# Reading a nanobody interface with Abasic site processing protein

Target, Abasic site processing protein: MCYHVGSPSKSELKNKLPKKKIYYPNENEIFHISGFTRPYLPVTLNKDSDSVIEARWKLIPGWVKNETEAGKYANTLNAEAESIFEKASYKNYILNNRGLLYVTGFYEPHKVVGKKESENYFIYAPKREIISLGILYSYFTDQETGETYPTFSVITTAANELLEEVHNEKKRMPLVIPEDSRDAWLFAQGKDEIKQLMIPYPMELNAHQVYRVTGDRTGNTNRPDIQKPWSGQTSLF

Starting nanobody, numbered sequentially along the chain: QVQLQESGGGLVQAGGSLRLSCAASGSLVGVIAMTWYRQAPGKQREWVATMIPDGGTTYASSVEGRFTLSRDNAKNTVYLQMNSLKPEDTAVYYCNLKQRPSKYWGQGTQVTVSS

Here is the predicted structure of the unmutated complex.
């Protein structure tokens, strides 16, 4: 399950998405952030396809009255492609409310035989190109303030060959949308077209082991060096 | 560059009805909410009701069951049908539109409910 990402800065979004108007305000790259903190992250929504805006991770269905009630429901950080058309939290949104989440990469655990703690891997595109993750979204209104904001789930698929080895226990990956398929994803009409796009990513990704981003005992994982290769070995010299 | 025009306010007896209109003009791509707020004399502005792009509506508990939002997409207009009005509903009603981070406000329309 995808719960951990790196997020591009506003300037990186402007550079990599020159035809989009960037309303996402964060001037700084986020090297690691957990979906469990319910962050605002840069997205394009199909209903505003020329823009990059903020949306909040963890989809809150429109019938939920407030965030306290939302906390009582199942975790909606991810939506499995195999059941997305049937699940109550997702079935009313997948047909008309699709988007893209822009990330610099994502983190997945790797289970090591005979060890309790998983290793962590950072997965990224060749040349560090921005990755677009397929999302679905809902609009949530806070009934105390009247504030409305989009909320989203990252869609997941079965792992491709690389992620079968990296995410070896669950064998899942986020839905990665190739650059040339972004418009097809945003504007697909009907269940069949959408399903054809919800496949394991068929193109190249790179991965390497990094220092732990889960079970955070150090307090701060949002550091430039958190994405650097790490082997777990200690050098005597 | 969004402009909002409210209309439909006025004086009405308790138990009566009014329909407020909020007409939007300008560049409307990326609008995620049209919201009614109200402010009575000496009170803080309070949320009344919101419509989202999918047509979903939400209401403050004080008005739920009495007020109904609707829209006319051809006119870019959202309506607030206010039934079973009470003196406590007396306020200036403001239309608000959220477009990405920007918010736009109308001038407000007075609703007065006499006992």
């Amino acid at each position: 399950m995808c719960y951990h990402v790196g997020s591009p800065s506003k300037s990186e979004l402007k550079n990599k998405l020159p035809k989009k108007k960037i309303y996402y305000p964060n001037e700084n790259e986020i090297f690691h952030i957990s979906g469990f903190t319910r962050p605002y992250l840069p997205v394009t929504l199909n209903k505003d396809s020329d823009s990059v805006i903020e949306a909040r991770w963890k989809l809150i269905p429109g019938w939920v009255k407030n965030e306290t009630e939302a906390g009582k429901y199942a975790n909606t950080l991810n939506a499995e492609a195999e059941s997305i058309f049937e699940k109550a939290s997702y079935k009313n949104y997948i047909l008309n409310n699709r988007g893209l989440l822009y990330v610099t990469g994502f983190y997945e655990p790797h289970k090591v035989v005979g060890k309790k703690e998983s290793e962590n891997y950072f997965i990224y595109a060749p040349k560090r190109e921005i990755i677009s993750l397929g999302i679905l979204y809902s609009y949530f209104t806070d009934q105390e303030t009247g504030e409305t904001y989009p909320t989203f789930s990252v869609i997941t698929t079965a792992a491709n060959e690389l992620l079968e080895e990296v995410h070896n226990e669950k064998k899942r990956m986020p839905l990665v949308i190739p650059e040339d398929s972004r418009d097809a994803w945003l504007f697909a009409q009907g269940k069949d077209e959408i399903k054809q796009l919800m496949i394991p990513y068929p193109m190249e990704l790179n991965a390497h082991q990094v220092y732990r981003v889960t079970g955070d005992r150090t307090g701060n994982t949002n550091r430039p060096d958190i994405q650097k290769p790490w082997s777990g070995q200690t050098s005597l010299f | 560059q969004v402009q909002l025009q409210e209309s439909g306010g006025g004086l009405v007896q308790a138990g009566g009805s009014l329909r407020l209109s909020c007409a939007a003009s300008g560049s409307l791509v990326g609008v995620i909410a049209m919201t009614w707020y109200r402010q009575a004399p000496g009170k803080q502005r309070e949320w009344v009701a919101t419509m989202i792009p999918d047509g979903g509506t939400t209401y403050a508990s004080s008005v739920e069951g009495r007020f109904t939002l609707s829209r006319d997409n051809a006119k870019n207009t959202v309506y607030l049908q206010m039934n079973s009005l009470k003196p406590e509903d007396t306020a200036v009603y403001y239309c608000n539109l959220k477009q990405r981070p920007s918010k736009y406000w109308g001038q407000g329309t007075q609703v007065t409910v006499s006992s």

Every structure and change in binding described here is a computational prediction rather than a laboratory measurement.

## The margins of CDR3 and CDR2

Let's talk about p.Pro101Val. It is predicted to help binding to the target. Pro101, in the binder's CDR3 loop, only grazes target Tyr23, and valine instead grazes target Glu54. Such faint contacts do not explain the gain, although removing proline's ring may let the loop settle more comfortably. This mutant becomes the parent, the best design so far, on which new swaps are made and judged.

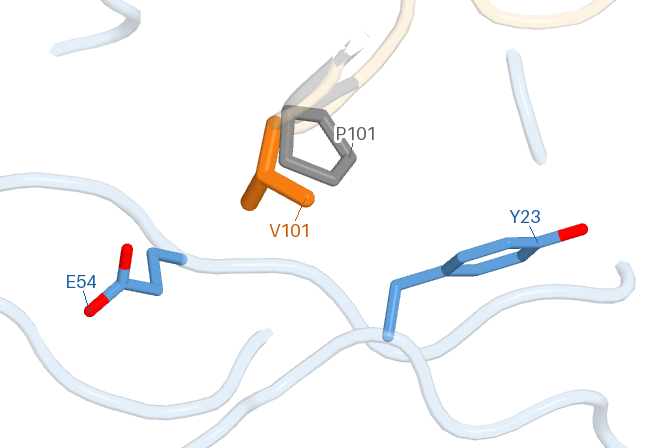
The p.Pro101Val swap beside target Tyr23 and Glu54, with the old side chain gray, the new one orange and target residues blue. Dashes in these pictures mark polar contacts in a single prediction; the text goes by what most predictions agree on, which may be fewer bonds.

Note: p.Tyr59Leu is expected to leave the strength of the complex about unchanged. In CDR2, Tyr59 brushes target Gln143, whereas leucine makes no lasting contact. The binder's Trp47 also stops resting against target Thr141. Neither contact seems to matter much here, and the parent stays as it is.

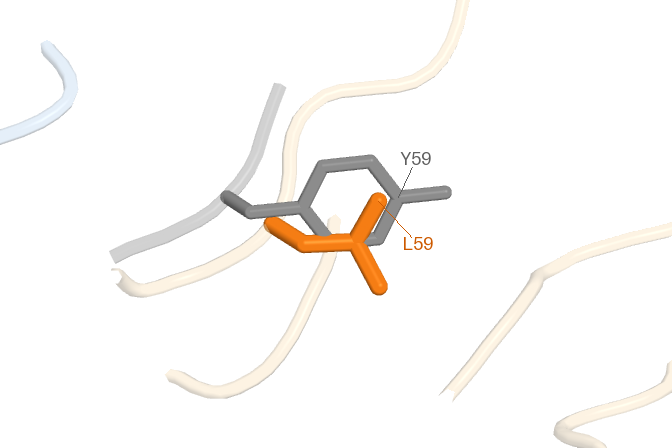
The p.Tyr59Leu swap, with no target residue near enough to be drawn.

## The patches around target Tyr23 and Tyr139

On this prediction, p.Thr35Ser/p.Arg100Phe would make binding much weaker. The parent's Arg100, in CDR3, lies against target Tyr23 and Ile53, hydrogen-bonds to Tyr23 and Ser51, and forms a salt bridge with Asp48. Phenylalanine preserves the packing but none of the polar bonds. In CDR1, Thr35 has no stable target partner, and serine only skims target Gly146. Nonpolar bulk beside unsatisfied polar groups is a plausible cost, but the swaps are not tested separately. Both are dropped.

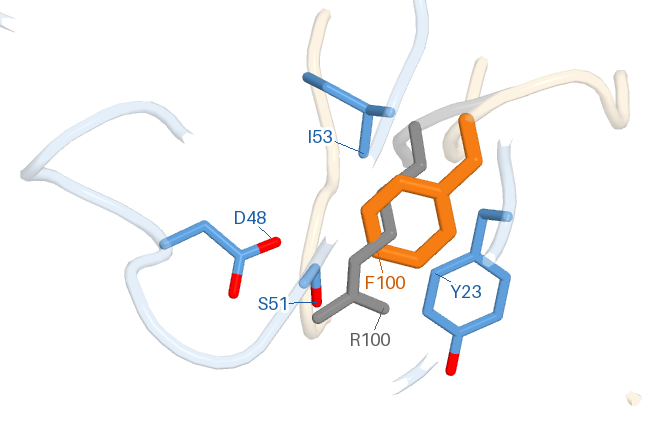
The p.Arg100Phe swap with target Tyr23, Asp48, Ser51 and Ile53.

The p.Ala33Leu/p.Ile52Val pair greatly reduces predicted affinity. Each position keeps its partner: residue 33 in CDR1 still meets target Thr148, and residue 52 in CDR2 still meets target Tyr139. Their neighbours, however, rearrange. Binder Ile32 leaves target Tyr139, binder Thr50 shifts from target Thr141 to Thr148, and binder Lys98 loses its hydrogen bond to the target's Thr148 backbone. New packing by binder Val31 and Thr58 apparently fails to compensate. The larger leucine may push the surfaces out of register, though valine could contribute. The parent is retained.

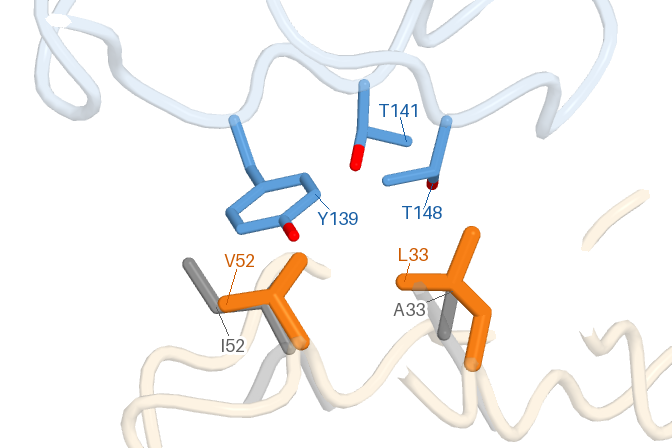
The p.Ala33Leu/p.Ile52Val swaps with target Tyr139, Thr141 and Thr148.

## CDR3 and the target's acidic residues

As a result of p.Arg100Val, much of the predicted affinity is lost. This single swap shows that position 100 matters in its own right. The mutant cannot be placed reliably on the target, so its contacts are unknown. A reasonable inference is that short, branched valine takes up room and restricts the loop without replacing arginine's bonds to target Tyr23, Asp48 and Ser51. It is not kept.

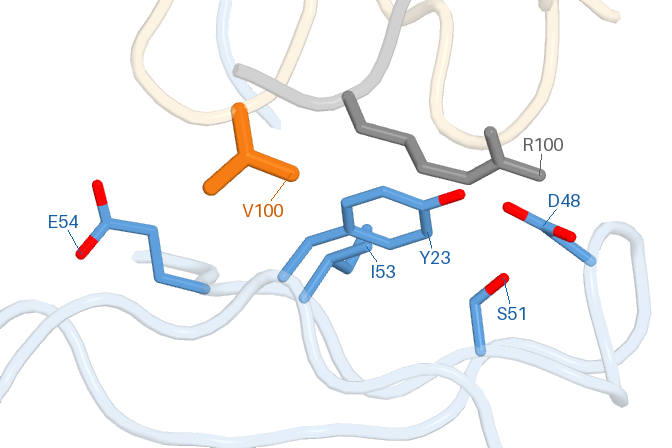
The p.Arg100Val swap with target Tyr23, Asp48, Ser51, Ile53 and Glu54.

Let's turn to p.Lys98Val/p.Arg100Val. It badly hurts modelled binding. In the parent's CDR3, Lys98 forms a salt bridge with target Glu147 and hydrogen-bonds to the backbone of target Thr148. Valine side chains can reproduce neither these bonds nor those of Arg100, and again no trustworthy arrangement emerges. Since p.Arg100Val is already very damaging alone, this discarded mutant says little about Lys98.

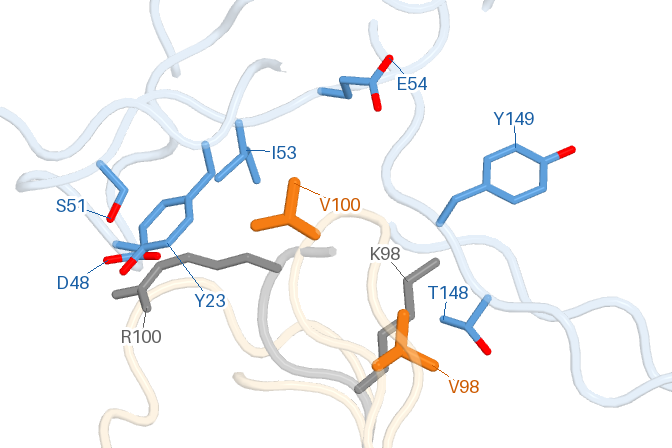
The p.Lys98Val/p.Arg100Val swaps with target residues including Tyr23, Asp48, Ser51 and Thr148.

Note: p.Lys103Glu is expected to leave binding much as it is. Lys103 in CDR3 pairs with target Glu147, while the glutamate has no persistent target contact. Binder Lys98 also loses its salt bridge to that residue. Charge pairing with target Glu147 therefore appears to add little, as often happens where water competes for exposed charges. The parent keeps Lys103.

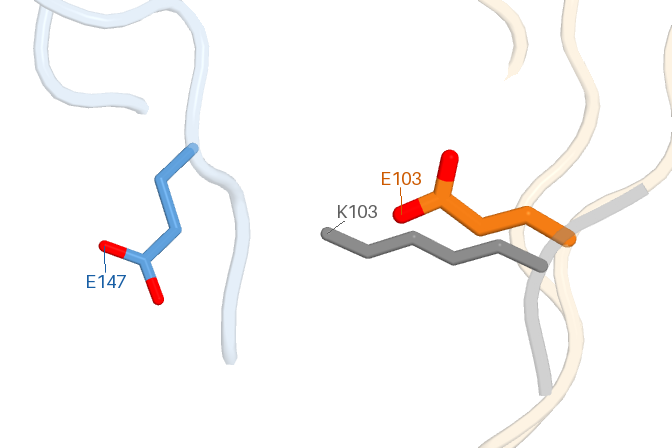
The p.Lys103Glu swap beside target Glu147.

## CDR1 and its surroundings

On this prediction, p.Gly30Arg/p.Arg100Tyr would make binding far weaker. Gly30 in CDR1 only just reaches target Asp48. Arginine there takes over much of Arg100's role, forming a salt bridge with target Asp48, hydrogen-bonding to Tyr23 and Ser51, and leaning on Tyr23. The binder's new Tyr100 still lies against target Tyr23 and Ile53 and hydrogen-bonds to Asp48. However, Arg30 also brings its positive charge close to target Lys21. Repulsion or crowding may outweigh the new bonds, though neither swap is isolated. The parent stands.

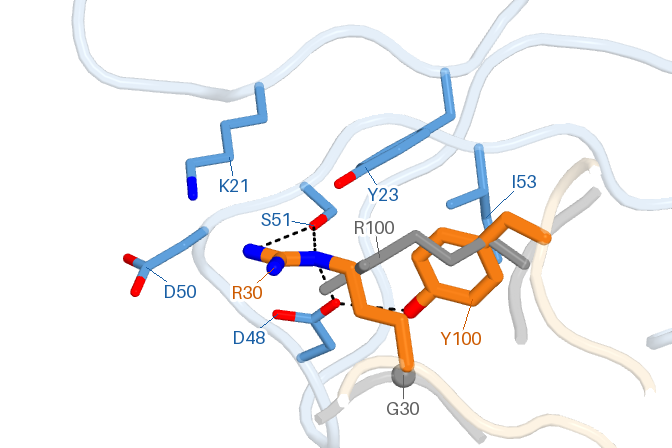
The p.Gly30Arg/p.Arg100Tyr swaps with target Lys21, Tyr23, Asp48, Asp50, Ser51 and Ile53.

The p.Val29Pro/p.Ile32Asn combination in CDR1 sharply reduces computed affinity. Val29 lightly touches target Asp48, whereas proline settles against target Tyr23. Ile32 rests on target Tyr139, whereas asparagine meets target Pro150. Giving up hydrophobic contact with an aromatic ring could be costly, and so could proline's constraint on the backbone. Neither swap is carried forward.

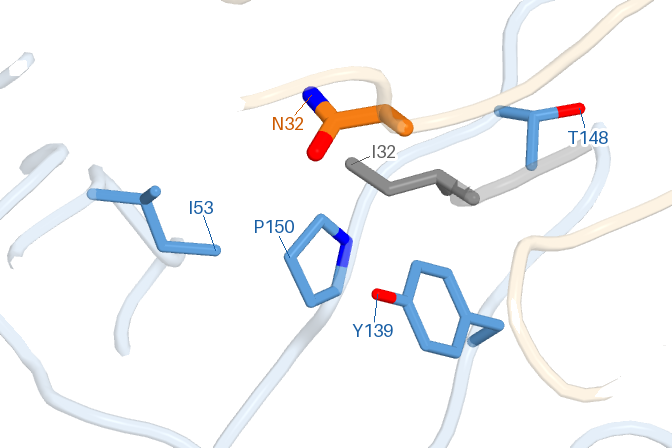
The p.Ile32Asn swap with target Ile53, Tyr139, Thr148 and Pro150.

As a result of p.Gly30Thr/p.Pro53Lys, predicted affinity falls steeply. In the parent, Gly30 sits at the edge of target Asp48, and Pro53 in CDR2 lies against target Tyr139. The mutant's placement is too uncertain to read contacts from. Threonine may crowd CDR1, while flexible, charged lysine may be a poor substitute for proline's compact ring on an aromatic surface. The parent is unchanged.

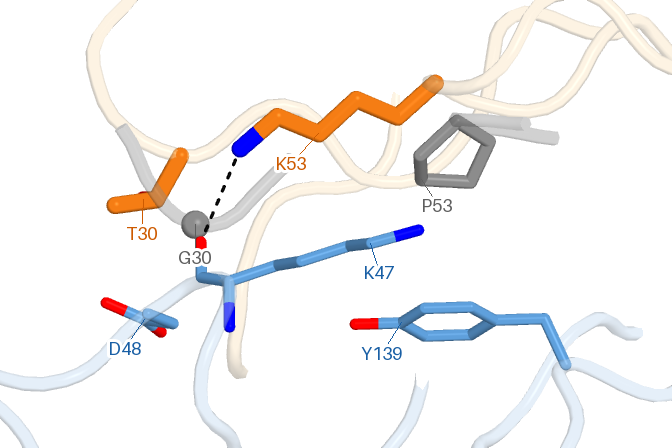
The p.Gly30Thr/p.Pro53Lys swaps with target Lys47, Asp48 and Tyr139.

Let's talk about p.Gly30Asp. It is predicted to hurt binding severely. No dependable bound arrangement is found, but this time the loss traces to binder position 30 alone. Aspartate might repel nearby target Asp48. Since the mutants carrying arginine or threonine here also fare badly, a broader inference is that the site needs glycine's small size or backbone freedom. Gly30 stays.

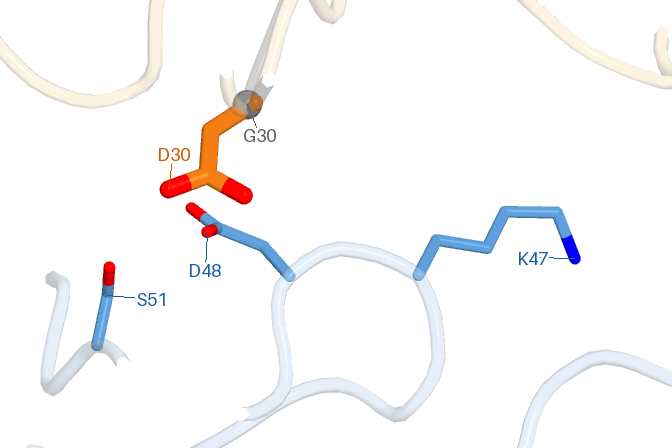
The p.Gly30Asp mutant laid onto the parent's pose, with target Lys47, Asp48 and Ser51.

## Where CDR1 and CDR3 meet target Tyr23 and Ser51

Note: p.Thr58Ser/p.Arg100Gly is expected to strengthen the complex. In CDR2, serine skims target Thr141 and Gln143 just as threonine does. Glycine gives up arginine's polar bonds and makes only glancing contact with target Tyr23 and Ile53, and binder Thr50 leaves target Thr141. Meanwhile, binder Val29 gains a backbone hydrogen bond to target Tyr23 and nestles against target Asp50 and Ser51.

Removing the side chain at 100 may let CDR1 move in, which valine, phenylalanine and tyrosine might obstruct. A contribution from Ser58 cannot be excluded. Both swaps join Val101 in the new parent.

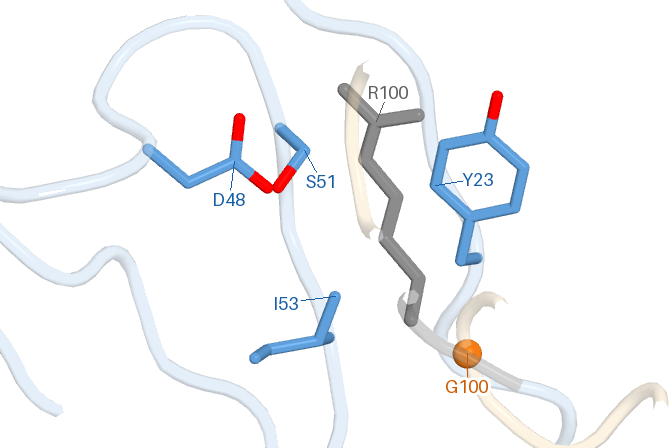
The p.Arg100Gly swap with target Tyr23, Asp48, Ser51 and Ile53.

On this prediction, p.Val29Ser/p.Ile52Thr would make binding stronger. Ser29 gives up valine's packing against target Asp50 and Ser51, but keeps the backbone hydrogen bond to target Tyr23 and adds packing and a side-chain hydrogen bond there. Thr52 rests on target Tyr139, as isoleucine does. Elsewhere, binder Gly30 gains a backbone hydrogen bond to target Ser51, binder Thr50 meets target Thr148, and binder Asp54 hydrogen-bonds to target Asn97. Binder Gln99 loses its hydrogen bond to target Tyr23.

A small hydroxyl-bearing residue at 29 plausibly suits these polar target loops, although the gain belongs to the pair. This mutant becomes the parent.

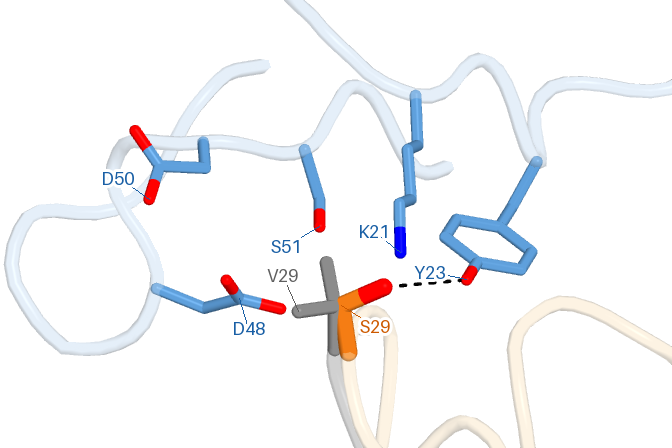
The p.Val29Ser swap with target Lys21, Tyr23, Asp48, Asp50 and Ser51.

The p.Gly30Val/p.Lys98Ser pair greatly reduces expected affinity. The parent's Gly30 makes backbone hydrogen bonds to target Asp48 and Ser51. Valine keeps the bond to Asp48 and presses against target Tyr23 and Ile53, while binder Ser29 loses its backbone bond and packing with Tyr23. Ser98 holds no stable target contact, forfeiting lysine's links to target Glu147 and the Thr148 backbone. Valine may displace its neighbour, and serine is probably too short to stand in for lysine. Either could explain the loss, and neither is kept.

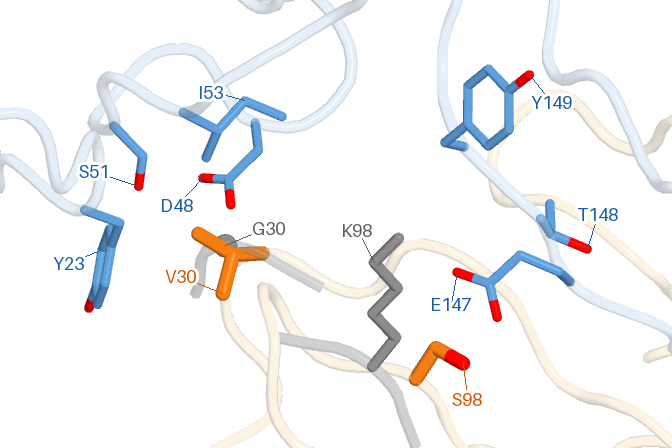
The p.Gly30Val/p.Lys98Ser swaps with target residues including Tyr23, Asp48, Ser51, Glu147 and Thr148.

## The interface as a whole

The best design carries p.Val29Ser/p.Ile52Thr/p.Thr58Ser/p.Arg100Gly/p.Pro101Val. It is predicted to bind far better than the starting nanobody, and its interface is modelled with confidence.

Final sequence: QVQLQESGGGLVQAGGSLRLSCAASGSLSGVIAMTWYRQAPGKQREWVATMTPDGGTSYASSVEGRFTLSRDNAKNTVYLQMNSLKPEDTAVYYCNLKQGVSKYWGQGTQVTVSS

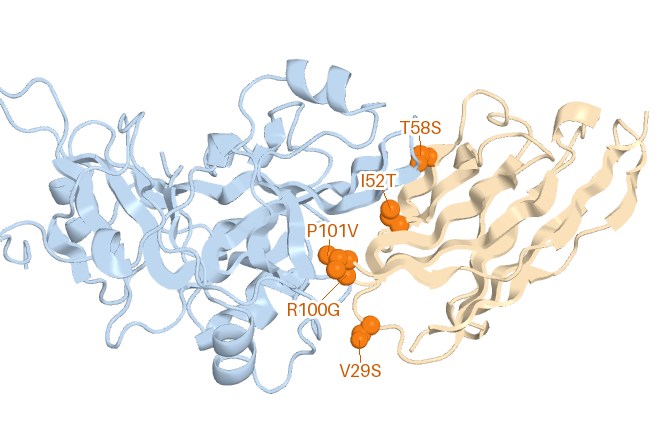
The whole final complex, with the target pale blue, the binder pale orange and side chains that differ from the start as orange spheres.

At target Tyr23, Asp48 and Ser51, the predictions favor a close approach by CDR1, with a small polar residue at binder position 29 and glycine at 30 supplying backbone hydrogen bonds. In CDR3, they favor glycine at 100, tested only alongside Ser58, and valine at 101, which ends up against target Pro25 and Glu54.

Around target Tyr139 and Thr148, the favored design uses compact packing from binder Ile32, Ala33, Thr50, Thr52 and Pro53, with Asp54 hydrogen-bonding to target Asn97. Framework aromatics extend the surface: Trp47 covers target Thr141, Gln143 and Gly146, and Tyr37 bonds to the backbone of target Thr145. The binder's long Lys98 reaches the backbone of target Thr148, a bond that may matter more than the apparently dispensable salt bridges to target Glu147.

The clearest things to avoid in the binder are aspartate at 30 and valine at 100. With less certainty, because the swaps come in pairs, the predictions also disfavor other side chains at 30, aromatics at 100, proline at 29, a polar residue at 32, extra bulk at 33, lysine at 53 and a short side chain at 98.